Researcher: The target is a DNA-binding Xre family transcriptional regulator from Weeksellaceae: MEILRIKEVAKLKGYSLEDISSKLGISYVALYKKLKTAKLDTLKEIAEILQCDIHELLEPGSQYAHFYDPKTEEWLGIRKR

The starting antibody Fv, numbered sequentially along each chain, is: VH: QVQLQESGPGLVKPSETLSLTCTVSGFSISRNFWHWVRQAPGKGLEWLGVIYGNGNKNYNTPFTSRLTISVDTSKNQFSLKLSSVTAADTAVYYCARGGADRFRHWGQGTLVTVSS VL: EIVLTQSPDFQSVTPKEKVTITCRASQSVSDNLHWYQQKPDQSPKLLIKHVSELMSGIPSRFSGSGSGTDFTLTINSLEAEDAATYYCQQSYNQLLTFGQGTKLEIK

Modeller: All the structures and binding effects here come from computation rather than measurement.

Researcher: True or false: heavy Y52R + heavy D101W + light S56P strengthens binding.

Modeller: False; predicted binding gets weaker. In the starting design, heavy Y52 hydrogen-bonds to target Y15 and rests against Y15 and Q51, heavy D101 lies against target G14, and light S56 grazes target P70. The variant has no reliable pose, and no single replacement can be blamed.

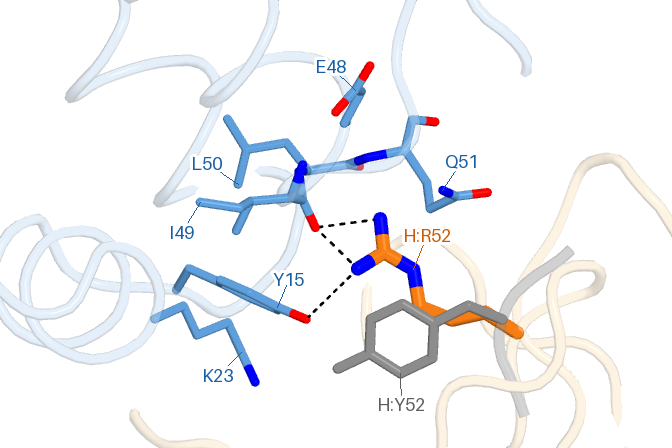
Heavy Y52R, with the old side chain gray, the new one orange, and target residues including Y15 and Q51 blue. Dashes in these pictures mark polar contacts in a single prediction; the discussion ignores those that don't recur across predictions.

Researcher: In which direction does heavy D101T push binding?

Modeller: Downward, by prediction. The aspartate in CDR-H3 sits against target G14. Threonine removes the charge and branches close to the backbone, which may fit poorly there, though its placement is uncertain.

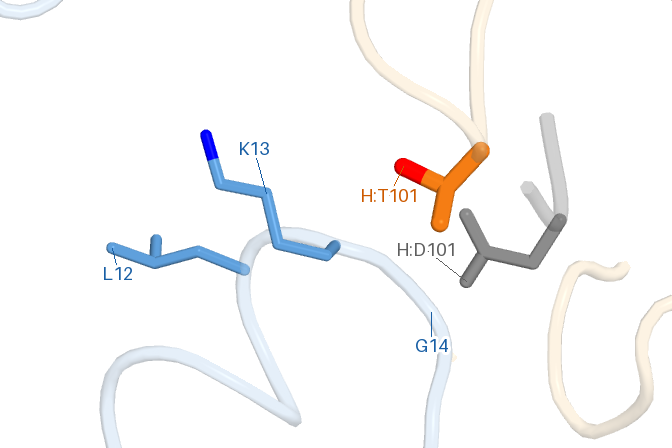
Heavy D101T beside target L12, K13 and G14.

Researcher: Label heavy R102M as gain, loss or neutral.

Modeller: A predicted loss. This CDR-H3 arginine hydrogen-bonds to the backbone of target L12 and forms a salt bridge with target E73. The variant's pose is unresolved, but a methionine side chain can supply neither interaction, which plausibly explains the drop.

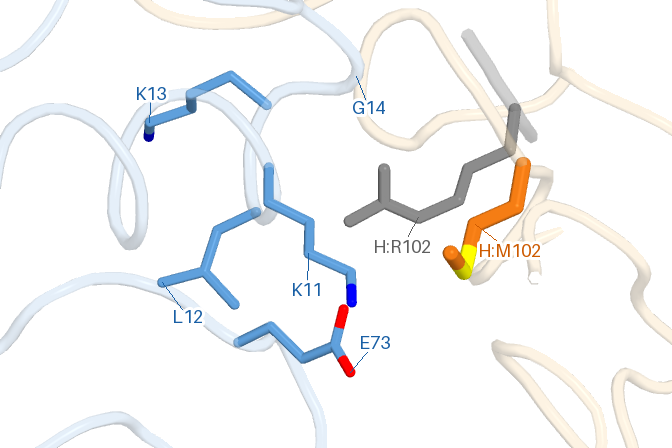
Heavy R102M with target K11 through G14 and E73.

Researcher: Sort heavy G53D into a bin: stronger binder, weaker binder or no change.

Modeller: Weaker binder, as modelled. The CDR-H2 glycine only brushes target Q51. Aspartate might crowd that spot or restrict the loop's shape, but there is no dependable structure to settle it.

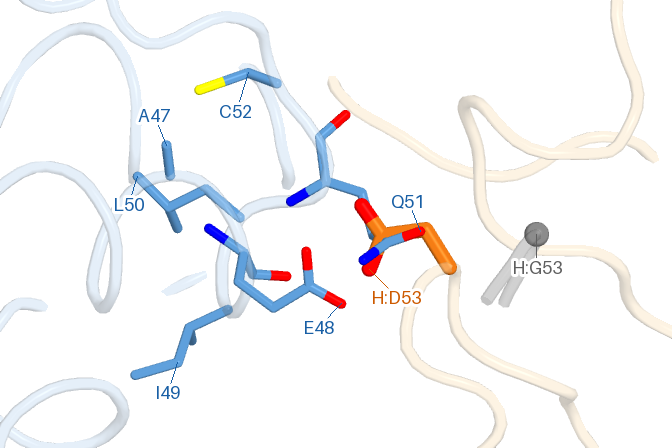
Heavy G53D laid onto the earlier pose, near target E48 and Q51.

Researcher: What would you expect from light D31Q?

Modeller: Expect weaker binding, likely. The CDR-L1 aspartate forms a salt bridge with target K11. Where glutamine would sit is unclear, but it is neutral, so losing the charge pairing is a reasonable explanation.

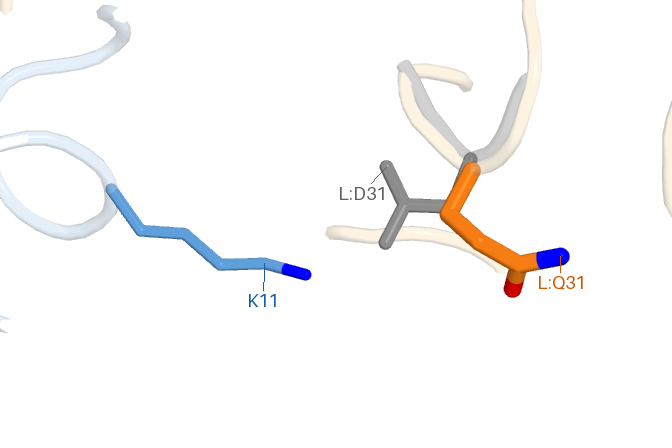
Light D31Q superimposed on the earlier pose, beside target K11.

Researcher: True or false: heavy R31N + light H50E + light Q94T strengthens binding.

Modeller: False; computed binding weakens. Beforehand, heavy R31 leans on target Q51, light H50 meets target K11, and light Q94 hydrogen-bonds to target D19 and the G14 backbone. Glutamate near a lysine looks attractive, but the variant cannot be placed reliably, and the separate effects are unknown.

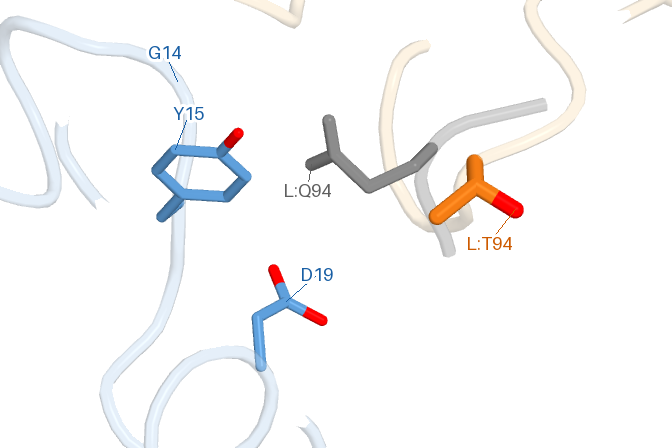
Light Q94T laid onto the earlier pose, with target G14, Y15 and D19.

Researcher: Which way does heavy F33Y + heavy N54E + heavy R97Y push binding?

Modeller: Downward, in the prediction. Heavy F33 nestles against target K13, Y15 and Q51, heavy N54 hydrogen-bonds to target E48, and heavy R97 to the backbone of target T72. The new glutamate could repel target E48, but with the replacements combined and no clear pose, that remains a guess.

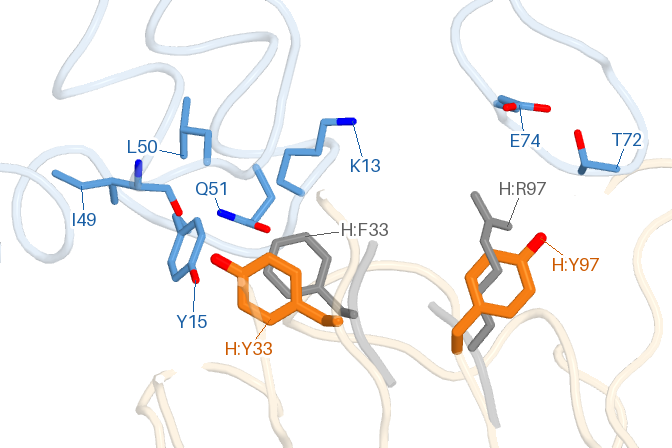
Heavy F33Y and heavy R97Y overlaid on the earlier pose, near target Y15, Q51 and T72.

Researcher: Is heavy Y52N a gain, a loss or neutral?

Modeller: A large predicted gain, and it takes over from the start as the working design. This CDR-H2 position gives up its hydrogen bond and packing with target Y15 while staying against target Q51. Elsewhere, light Q94 settles against target D19, and heavy N54 leaves target Q51. Those contacts hardly explain so large a gain; perhaps the compact asparagine lets the loops seat better than tyrosine does.

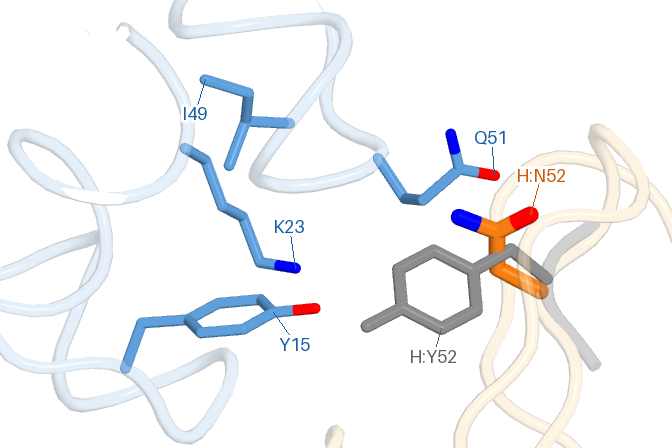
Heavy Y52N among target Y15, K23, I49 and Q51.

Researcher: Where does light Q94M belong: stronger binder, weaker binder or no change?

Modeller: Weaker binder, by computation. Glutamine and methionine at this CDR-L3 position both lie against target Y15 and D19. The polar amide is gone, but the contacts offer no clear explanation.

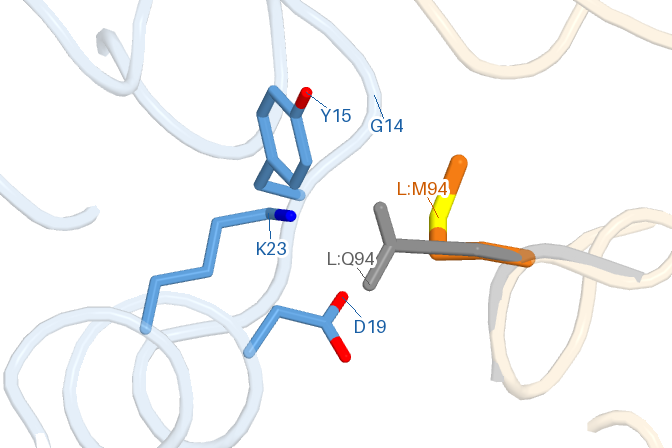
Light Q94M with target G14, Y15, D19 and K23.

Researcher: What would you expect if heavy R102K were applied?

Modeller: Expect weaker binding, probably. Lysine keeps the charge, yet loses the salt bridge to target E73 and the hydrogen bond to target L12, which it now only skims. Light S56 also slips off target P70, and light Q94 off target D19. Since methionine fares poorly too, arginine's reach and forked hydrogen-bonding tip seem to matter beyond charge alone.

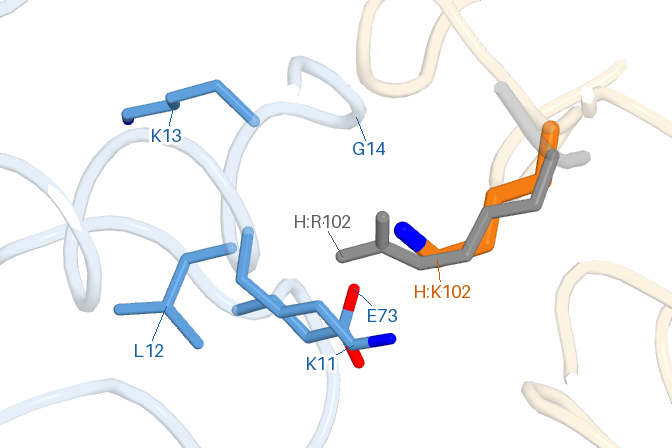
Heavy R102K near target L12 and E73.

Researcher: True or false: heavy N54F strengthens binding.

Modeller: False; predicted binding gets much weaker. The CDR-H2 asparagine hydrogen-bonds to target E48, whereas phenylalanine presses against target E48 and Q51. Light Q94 also loses its packing with target D19. A bulky ring probably suits this patch badly because it covers polar groups without offering them a hydrogen bond.

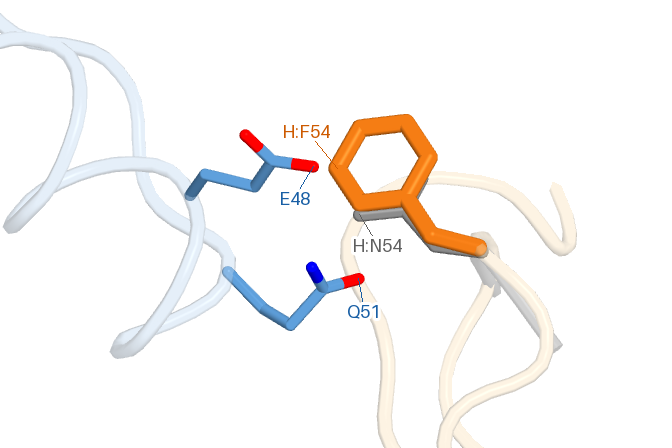
Heavy N54F beside target E48 and Q51.

Researcher: In which direction does heavy F33N + heavy D101Y + heavy R102Q move binding?

Modeller: Sharply downward, as computed. In the working design, heavy F33 fits against target Y15, L50 and Q51, heavy D101 meets target G14, and heavy R102 links target L12 and E73. No trustworthy pose emerges afterwards. Losing the arginine probably contributes, given its single replacements, but the shares cannot be separated.

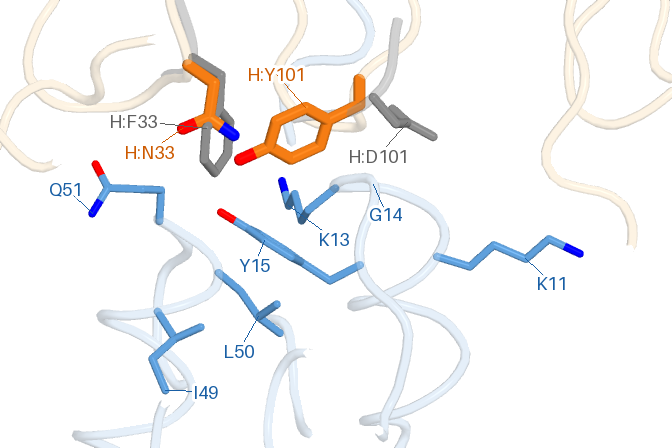
Heavy F33N and heavy D101Y laid onto the earlier pose, with target G14, Y15, L50 and Q51.

Researcher: Label heavy R104L + light M55V + light Q94M as gain, loss or neutral.

Modeller: A predicted gain, and all three enter the working design. In CDR-H3, heavy R104 hydrogen-bonds to the backbone of target P70 and K71; leucine instead lies against target T72 and E73. Light M55 grazes target E73, while valine has no lasting contact. Light M94 stays against target Y15 and D19. Meanwhile, heavy N56 gains a hydrogen bond to target K23, and heavy N54 loses its bond to target E48. Light Q94M alone is unfavorable, so its companions may outweigh it or change its effect, but neither is isolated.

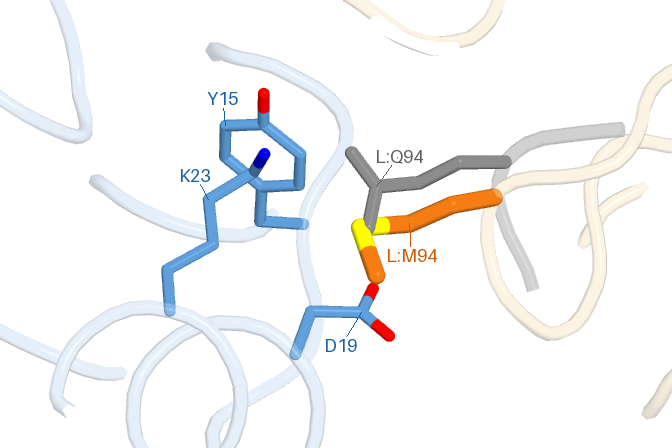
Light Q94M beside target Y15, D19 and K23.

Researcher: Sort light S56Y: stronger binder, weaker binder or no change?

Modeller: Stronger binder, in the prediction, and it joins the working design. The CDR-L2 serine touches target P70, while tyrosine extends across P70 and K71. Aromatic rings often sit well against proline and the hydrocarbon stretch of lysine, so broader packing is the likely reason.

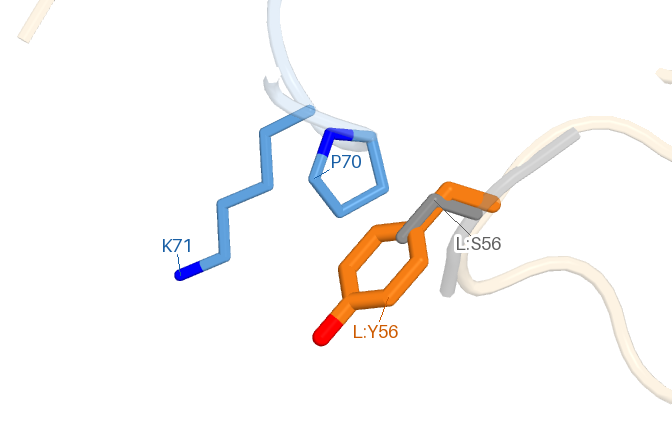
Light S56Y with target P70 and K71.

Researcher: What would you expect from heavy F27M + heavy R31G + heavy D101G?

Modeller: Expect much weaker binding. In CDR-H1, heavy F27 rests on target T72 and E74, while heavy R31 lies against target Q51, hydrogen-bonds to it through its own backbone, and forms a salt bridge with target D53. Heavy D101 meets target G14. The glycines remove side chains and may loosen the loops, but the new pose is uncertain and no replacement can be singled out.

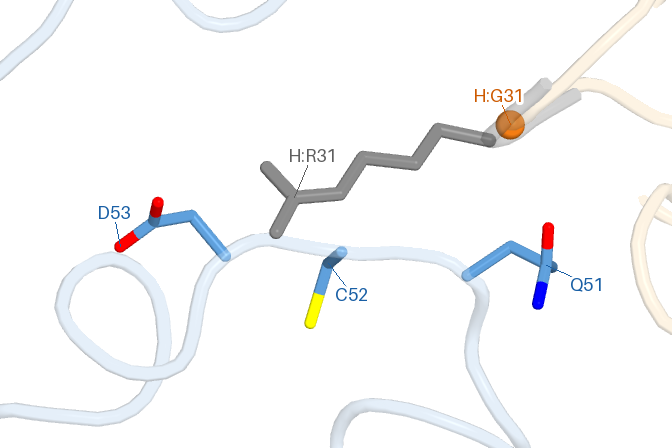
Heavy R31G near target Q51, C52 and D53.

Researcher: Which design is best overall?

Modeller: The one carrying heavy Y52N + heavy R104L + light M55V + light S56Y + light Q94M. It has a confidently modelled interface and is predicted to bind far better than the start: VH: QVQLQESGPGLVKPSETLSLTCTVSGFSISRNFWHWVRQAPGKGLEWLGVINGNGNKNYNTPFTSRLTISVDTSKNQFSLKLSSVTAADTAVYYCARGGADRFLHWGQGTLVTVSS VL: EIVLTQSPDFQSVTPKEKVTITCRASQSVSDNLHWYQQKPDQSPKLLIKHVSELVYGIPSRFSGSGSGTDFTLTINSLEAEDAATYYCQQSYNMLLTFGQGTKLEIK

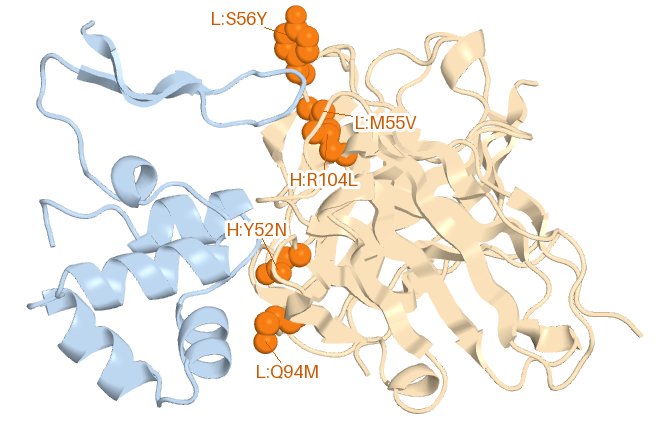
The whole final complex, with the target pale blue, the binder pale orange, and side chains that differ from the start as orange spheres.

Researcher: What does this target want from a binder?

Modeller: The predictions favor a compact asparagine at heavy 52 beside target Q51, and tyrosine at light 56 across target P70 and K71. They also favor keeping arginine at heavy 102 for target L12 and E73, aspartate at light 31 for target K11, aspartate at heavy 101 against target G14, and glycine at heavy 53. Single replacements support each of these choices.

Leucine at heavy 104, valine at light 55 and methionine at light 94 are favored only as a set. The rings of heavy F27 and F33 and the arginines at heavy 31 and 97 also carry the modelled interface, though their individual worth is unknown. The predictions argue against breaking the charge pairs at light 31 and heavy 102, treating lysine as a substitute for that arginine, or placing bulky rings at heavy 52 and 54, near target Q51 and E48.